Target, a DUF951 domain-containing protein from Criibacterium: MEIKKSNEIAGKYLVLDNANEVASFIFQKQELEPYSNIKNGKWLSNFDYVSIYNIQTGINSSDLVDKIITLAINTCKKKQIRSLRSHIIKNNDEYKTILKSHGFKHCGFVNIEEIEYAAYELLVIPYVLGDRVMLKKEHPCGGNTFKISRLGMDIKLECEKCGSIVWLKRSDLNKRVKKRL

Starting design, a 70-residue minibinder: NREDRERSLRIYRIIKAVQAILNRMLARGGLSRSAQRLIRKLIHLLSQQNPDLAAAFRILRKIIRELARQ

A model of the two together, with the target as the first chain:
Amino acid sequence: MEIKKSNEIAGKYLVLDNANEVASFIFQKQELEPYSNIKNGKWLSNFDYVSIYNIQTGINSSDLVDKIITLAINTCKKKQIRSLRSHIIKNNDEYKTILKSHGFKHCGFVNIEEIEYAAYELLVIPYVLGDRVMLKKEHPCGGNTFKISRLGMDIKLECEKCGSIVWLKRSDLNKRVKKRL
Amino acid sequence: NREDRERSLRIYRIIKAVQAILNRMLARGGLSRSAQRLIRKLIHLLSQQNPDLAAAFRILRKIIRELARQ
């Protein structure tokens, strides 16, 4: 299958099977004003983001949707884009399942053109050097804000109150993060 | 099966053709702000997988009424 940019709509891509359009989607780095007004929740981050949405298929294949999401994630990694956001109609349980299988988290709801959508976010690059995070458990000094100073097999965090060093595996850090600052 | 795939592709192409018409209407201009908003809403609804056709038809009727008032 071939993917090409639409020449009619900015950020729109077409999926071709033997020169026949079989799917389309929007994938673009542009702030969406409705995302600033998310309801009943909050985004995981304030990182710059790319959005993927309006995935439409003319063939009944969850594999195709899965491949489109995988491509979007890999493109974000190549371009060093840390956040991938999406919105889908509230009653589209199939797409919700696919997004969740890729690690997207439900973040709330957004209204676009008077239609309510469920909002999702995947942190493609959840940590970089210099990030500040608030952890669920306080450091013994009473501080709960830490700066990431190394990203190796373990992640080195420095408490911003006392300077003490904590080493956590990525999986442990993922579980312990309360807020990304 | 092949028959379901061909039907699904035909529906997909019809929806894309309707969206193209709606986008050309917006580009042509001369529409009230209310008509433009209704047309954009219909385009967004039709961009969903398996869109709610009853909702789409209701919006289309509102668009027709708005155009008749111009």
């Amino acid at each position: 299958m071939e993917i090409k940019k639409s020449n009619e709509i900015a950020g729109k891509y077409l999926v071709l099977d033997n020169a026949n359009e079989v799917a389309s989607f929007i994938f673009q780095k542009q702030e969406l004003e409705p995302y600033s007004n998310i309801k009943n929740g909050k985004w995981l981050s304030n990182f710059d983001y790319v959005s993927i949405y309006n995935i439409q298929t003319g063939i009944n294949s969850s594999d195709l949707v899965d491949k489109i999401i995988t491509l979007a994630i890999n493109t974000c990694k190549k371009k060093q884009i840390r956040s991938l956001r999406s919105h889908i109609i509230k009653n589209n349980d199939e797409y919700k399942t696919i997004l969740k299988s890729h690690g997207f988290k439900h973040c709330g709801f957004v209204n676009i053109e008077e239609i309510e959508y469920a909002a999702y976010e995947l942190l493609v690059i959840p940590y970089v050097l210099g990030d500040r995070v608030m952890l669920k458990k306080e450091h013994p000094c009473g501080g709960n804000t830490f700066k990431i100073s190394r990203l190796g097999m373990d992640i080195k965090l420095e408490c911003e109150k006392c300077g003490s060093i904590v080493w956590l595996k990525r999986s442990d850090l993922n579980k312990r993060v309360k807020k990304r600052l | 099966n092949r028959e379901d795939r061909e039907r699904s592709l035909r529906i997909y192409r019809i929806i894309k053709a309707v969206q193209a018409i709606l986008n050309r209407m917006l580009a042509r201009g001369g529409l009230s702000r209310s008509a433009q908003r209704l047309i954009r809403k219909l385009i967004h609804l039709l961009s969903q997988q398996n869109p709610d056709l009853a909702a789409a038809f209701r919006i289309l009727r509102k668009i027709i009424r708005e155009l008749a008032r111009q």

Binder helix 1 lies across the target's E21–S24 strand and Q56–I59 loop. Helix 2 meets target residues I112–I115, which include two glutamates, and the binder loop that follows reaches target I89 and Y95.

All structures here are computed, and the effects on binding are predictions from scoring those interfaces, not measurements. Each variant makes replacements in the baseline, the best design so far. Residues belong to the binder unless marked as the target's.

## Variant 1

K16Q+L45I is about level with the starting design by the score, so the baseline stays. In helix 1, Q16 turns a like-charge encounter with target K12 into a hydrogen bond, keeping the bond to target Q56 but losing the one to S24. In helix 2, I45 sits more closely against target I115. These gains may be offset as R5 and L9 lose contact with target I59.

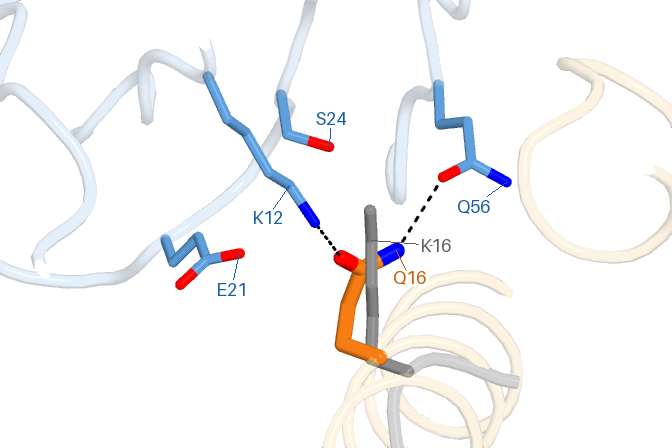
K16Q beside target K12, E21, S24 and Q56, with the old side chain gray, the new one orange and target residues blue. The close-ups each come from a single predicted structure, whose polar contacts are dashed; the discussion ignores those that don't recur across predictions.

## Variant 2

R37Q+L46R is inferior by the score. In helix 2, Q37 trades a salt bridge with target E114 for a hydrogen bond to its backbone. R46 reaches target Y95 but gives up the backbone hydrogen bond that L46 makes to target Q56. The binder also shifts, and helix 1 loses its bonds to target G58. Either replacement could be responsible.

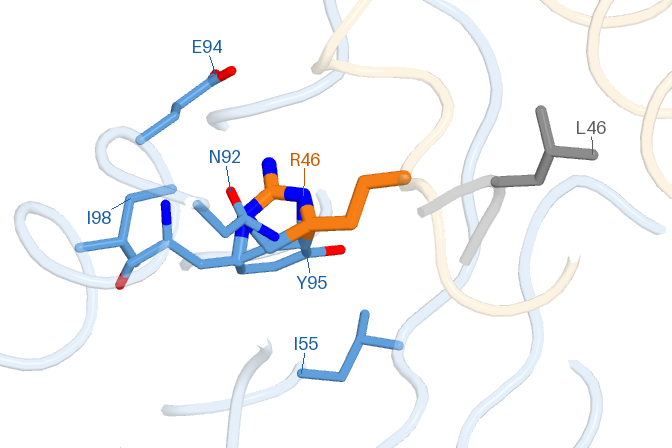
L46R near target N92, E94 and Y95, with the old binder laid onto the new pose.

## Variant 3

By the score, R7V+A55W is superior, and it becomes the baseline. Neither original residue touches the target consistently. W55 now reaches from helix 3 to target I89, while V7 grazes target I59, against which S8 and I11 also settle. Covering these two isoleucines plausibly explains the gain, though the replacements are not tested separately.

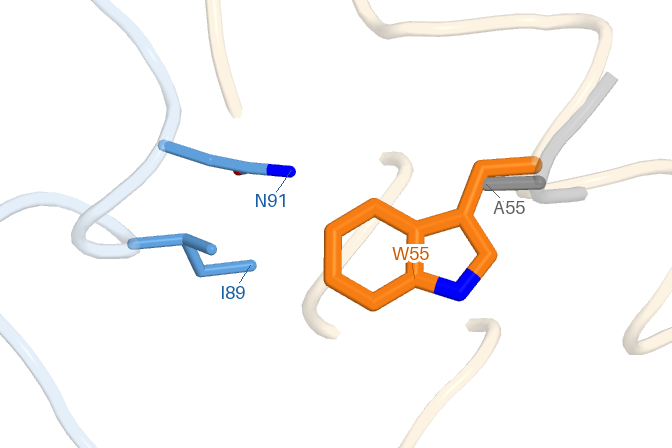
A55W near target I89 and N91, with the old binder laid onto the new pose.

## Variant 4

Y12G+S47Q proves far inferior by the score, and the binder cannot be placed reliably. In the baseline, Y12 lies against target E21–A23, Q56 and T57, hydrogen bonding to E21 and the backbone of A23 and S24. Glycine removes that whole side chain and tends to destabilize helices. This is the likelier cause, although replacing S47, beside target N54 and Q56, may contribute.

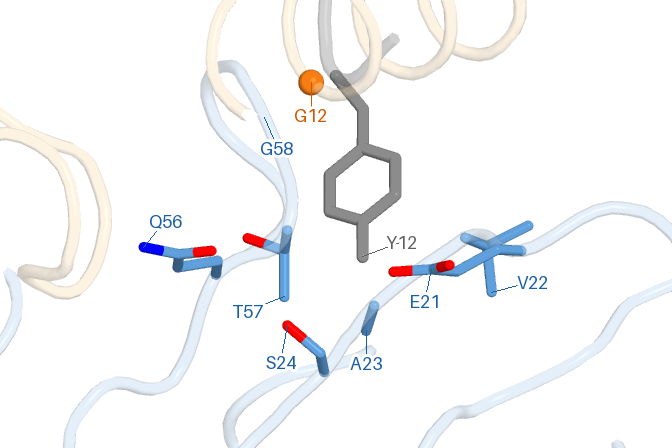
Y12G with target E21–S24 and Q56–G58.

## Variant 5

S8A+Q49P is superior by the score and is carried forward. A8 keeps touching target I59 without serine's hydrogen bond. In the loop, P49 nestles among target I55, V65 and Y95, a largely nonpolar patch suited to its ring. The backbone bond to target I55 passes from position 49 to Q48, and the N50 backbone gains a bond to target T57. Proline may help by holding the loop in this shape.

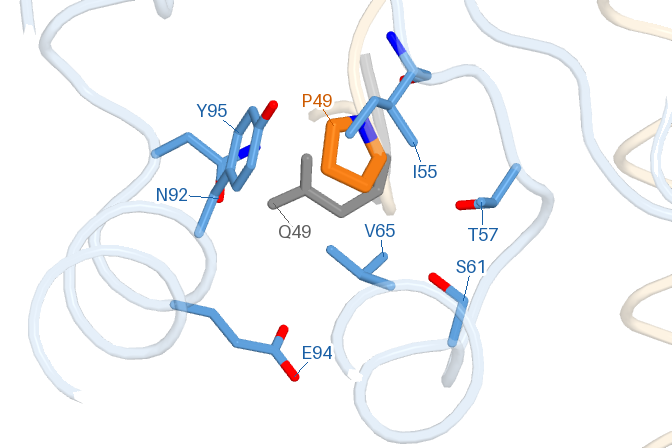
Q49P among target I55, V65, N92 and Y95.

## Variant 6

The score rates Y12F+Q48A inferior. F12 keeps the ring contacts but, lacking the hydroxyl, loses the hydrogen bonds to target E21, A23 and S24. A48 only skims the surface, losing the contact with target I89 and the bonds to target I55 and N92. Both changes remove polar contacts, so the cost cannot be assigned to one.

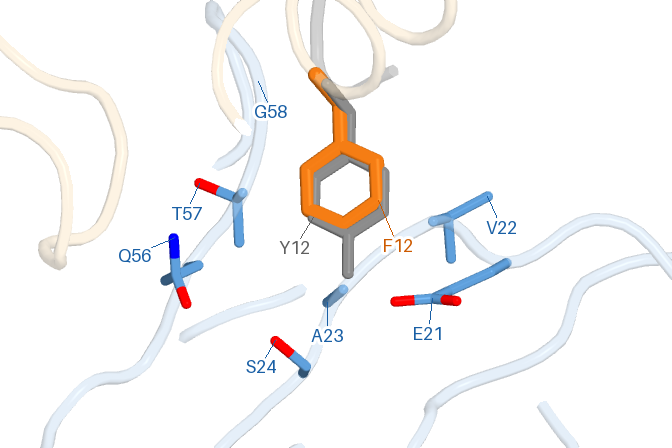
Y12F with target E21–S24 and Q56–G58.

## Variant 7

N50T+P51R is far inferior by the score. In the loop, N50 hydrogen bonds to target T57, G58 and E94, whereas T50 makes only glancing contact. R51 adds a salt bridge to target E94, but Q48 loses its backbone bond to target I55. A branched side chain and the removal of a proline may distort the loop more than a salt bridge can repay.

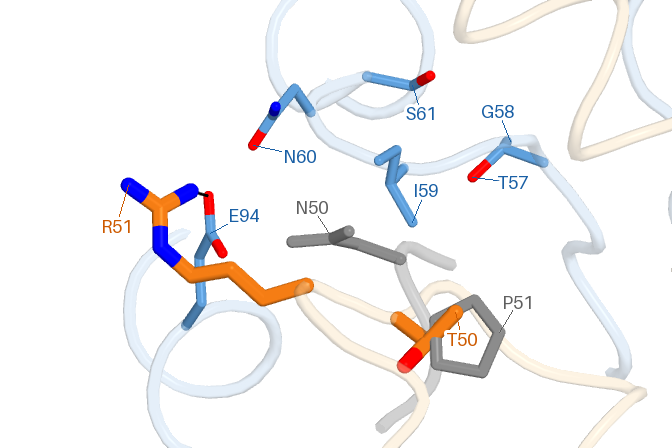
N50T+P51R near target T57–S61 and E94.

## Variant 8

With H44W+Q48V, the design is far inferior by the score. In helix 2, W44 contacts target I89 and I115 but lacks histidine's hydrogen bonds to target E113 and Y117. V48 still touches target I89 while losing the bonds to I55 and N92. Even Y12 loses its bonds to the target backbone, suggesting that the pair changes how the whole binder sits.

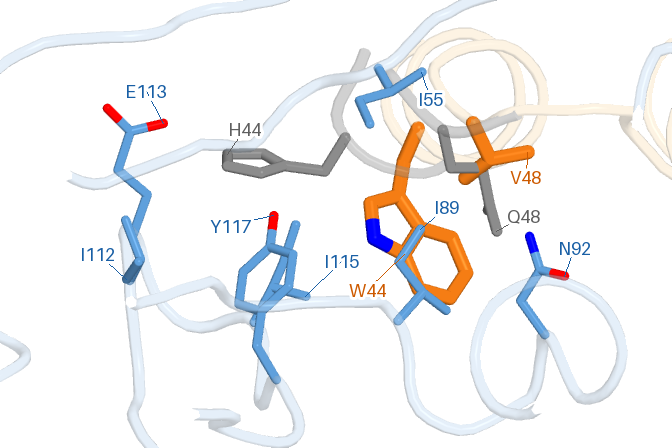
H44W+Q48V among target I55, I89, N92, E113, I115 and Y117.

## Variant 9

Q19Y+P49L comes out far inferior by the score, with no dependable binding arrangement. It removes the helix 1 glutamine that hydrogen bonds to target Q56 and the proline seated against target I55, V65 and Y95. Tyrosine may crowd the interface, or leucine may loosen the loop, but there are no reliable new contacts to decide between them.

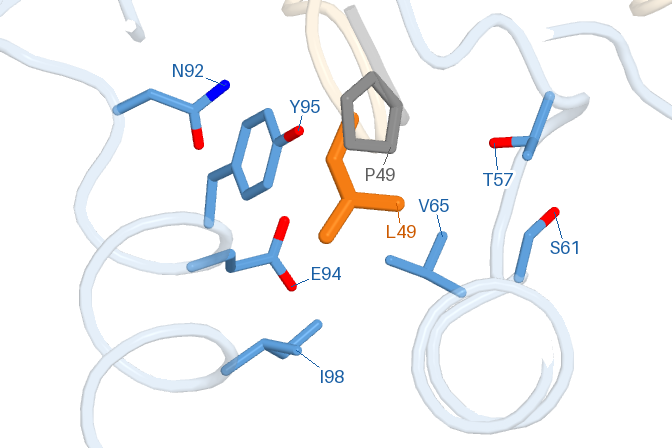
P49L near target V65, N92, Y95 and I98.

## Variant 10

By the score, Y12E+R40L is far inferior, and the binder's placement is uncertain. R40 in helix 2 only brushes target E113 in the baseline, so suspicion falls on position 12. Glutamate removes the aromatic ring and would put a negative charge next to target E21.

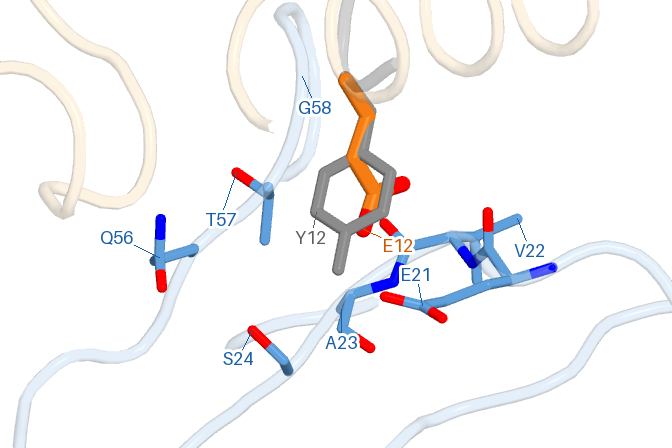
Y12E near target E21–S24 and Q56–G58, with the variant laid onto the earlier design's pose.

## Variant 11

H44L+P51L is inferior by the score. L44 stays against target E113 and I115 but cannot make histidine's hydrogen bonds, and L51 finds no lasting contact. R40 gains a salt bridge to target E113, yet Q48 and N50 lose their backbone bonds to target I55 and G58. As in variant 7, this suggests that P51 supports the loop's shape despite scarcely touching the target in this baseline.

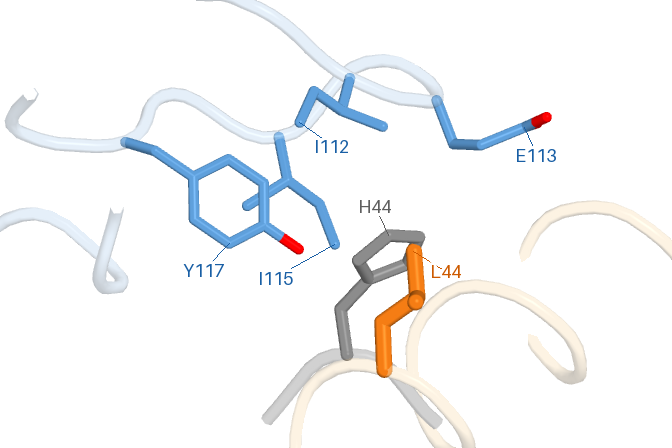
H44L beside target I112, E113, I115 and Y117.

## Variant 12

K41F+H44A, superior by the score, becomes the baseline. F41 presents an aromatic ring to target I115 in place of a charged lysine, plausibly a better match for that nonpolar side chain. A44 drops the bonds to target E113 and Y117 and makes only faint contact, while N50 gains contact with target I59. Histidine's bonds are therefore dispensable, at least alongside F41, and their loss need not explain variants 8 and 11.

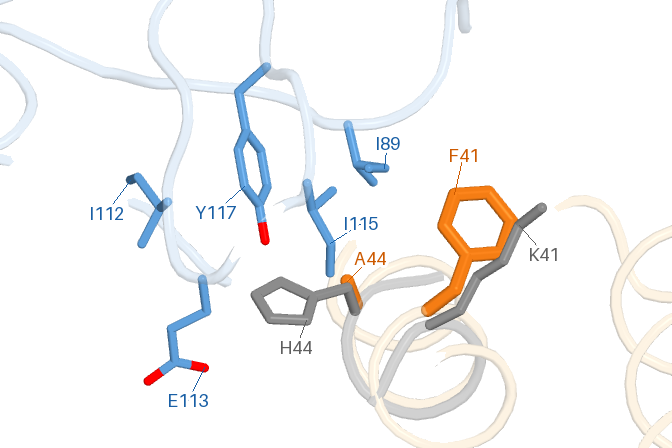
K41F+H44A near target I89, E113, I115 and Y117.

## Variant 13

The score places L9F+A44P as inferior to the baseline. In helix 1, F9 touches target V22 where leucine touches target N20. P44 makes the same faint contacts as alanine, but proline lacks the backbone NH that a helix needs. Strain in helix 2 would fit the loss of the salt bridge from R37 to target E114, though F9 may share the cost.

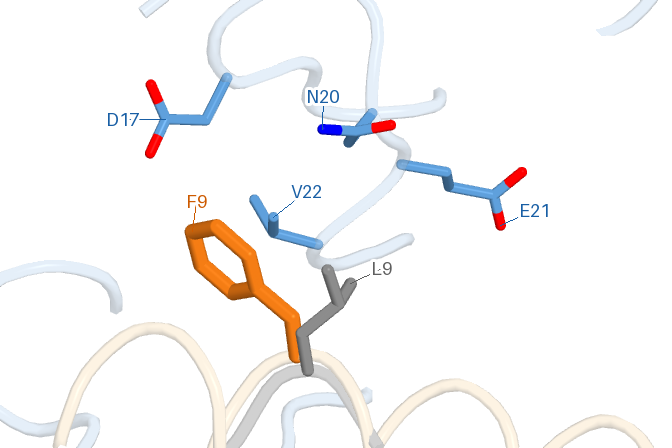
L9F near target D17, N20, E21 and V22.

## Variant 14

R37K+P49N leaves the score essentially unchanged and is not kept. K37 loses the salt bridge to target E114. N49 retains contact with target V65 and Y95, pairs its backbone with target I55 and adds hydrogen bonds to target N92 and E94. Its neighbours Q48 and N50 lose contacts, so the gains and losses may cancel.

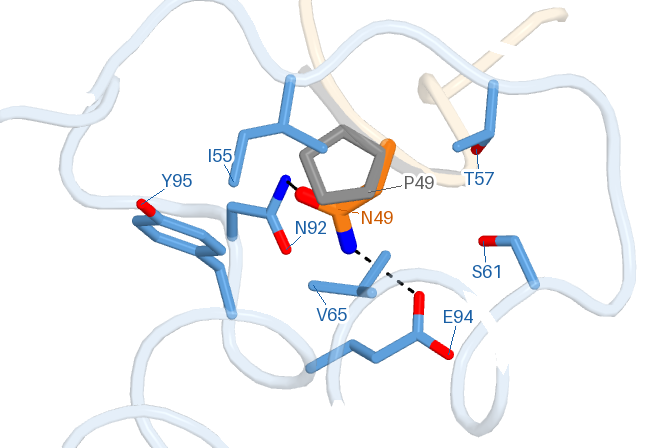
P49N among target I55, V65, N92, E94 and Y95.

## Variant 15

A8S+P49F is superior by the score and takes over as the baseline. F49 fills a pocket lined by target S61, S62, V65, E94, Y95 and I98, while its backbone bonds to target I55 and N92. The restored S8 hydrogen bonds to target S61 and the I59 backbone. The fuller pocket is a likely source of the gain, but serine may contribute too. The improvement comes despite losing the salt bridge from R37 to target E114.

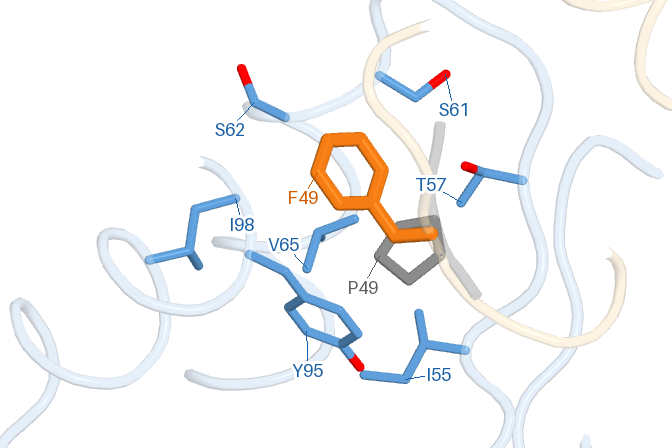
P49F among target I55, S61, S62, V65, Y95 and I98.

## Variant 16

F41L+S47K turns out inferior by the score. F41 now spans target I89 and I115, whereas the smaller leucine reaches only I115. K47 makes closer contact than serine with target N54 and Q56, but neighbouring L46 loses its backbone bond to target Q56. Either reduced nonpolar coverage or crowding at the end of helix 2 could account for the result.

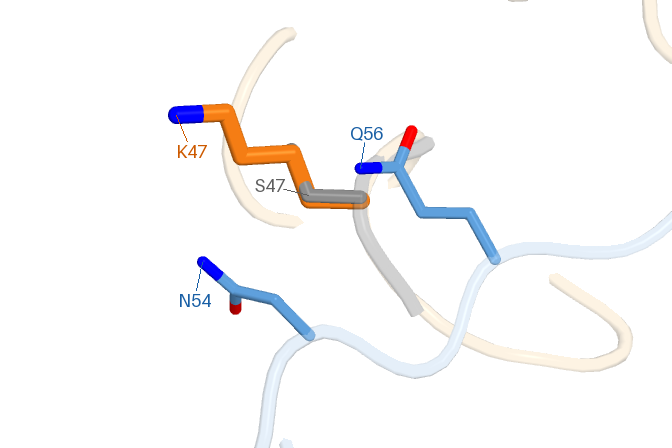
S47K beside target N54 and Q56.

## Variant 17

By the score, F41M+D52L is far inferior. Like leucine, M41 touches target I115 but misses I89. In the loop, D52 grazes target I59, while L52 has no consistent partner. W55 also loses target I89, and S8 loses its bond to target S61. Uncovering target I89 may matter, but the contacts do not clearly explain so large a drop.

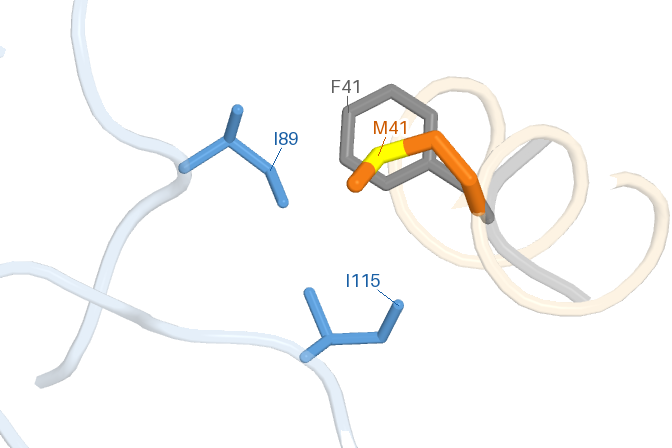
F41M beside target I89 and I115.

## The resulting design

The best design is variant 15, which carries R7V+K41F+H44A+Q49F+A55W relative to the start. It is far superior to the starting design by the score, and its interface is predicted with confidence.

Final sequence: NREDREVSLRIYRIIKAVQAILNRMLARGGLSRSAQRLIRFLIALLSQFNPDLAWAFRILRKIIRELARQ

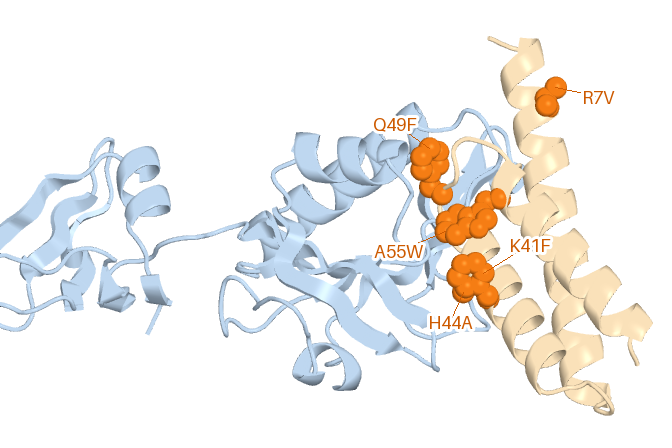
The whole final complex, with the target pale blue, the binder pale orange and the side chains that differ from the start as orange spheres.

## What this target wants from a binder

The predictions favor aromatic side chains at three places. Y12 lies between the target's E21–A23 strand and Q56–T57 loop, offering both a ring and a hydroxyl. F49 fills the pocket around target V65, Y95 and I98, where proline and asparagine are also tolerated. F41 and W55 cover target I89, with F41 extending to target I115. Because replacements come in pairs, each of these assignments is an inference.

Around those anchors, the favored design keeps hydrogen-bonding side chains at S8, Q19, Q48 and N50, proline at 51, and small residues at 44 and 47. A backbone bond from position 48 or 49 to target I55 recurs in the improved designs, whereas salt bridges to target E113 and E114 appear dispensable.

The predictions argue against replacing Y12, Q48 or P51, exchanging F41 for leucine or methionine, and putting tryptophan, leucine or proline at 44. Every variant with one of those changes is inferior by the score.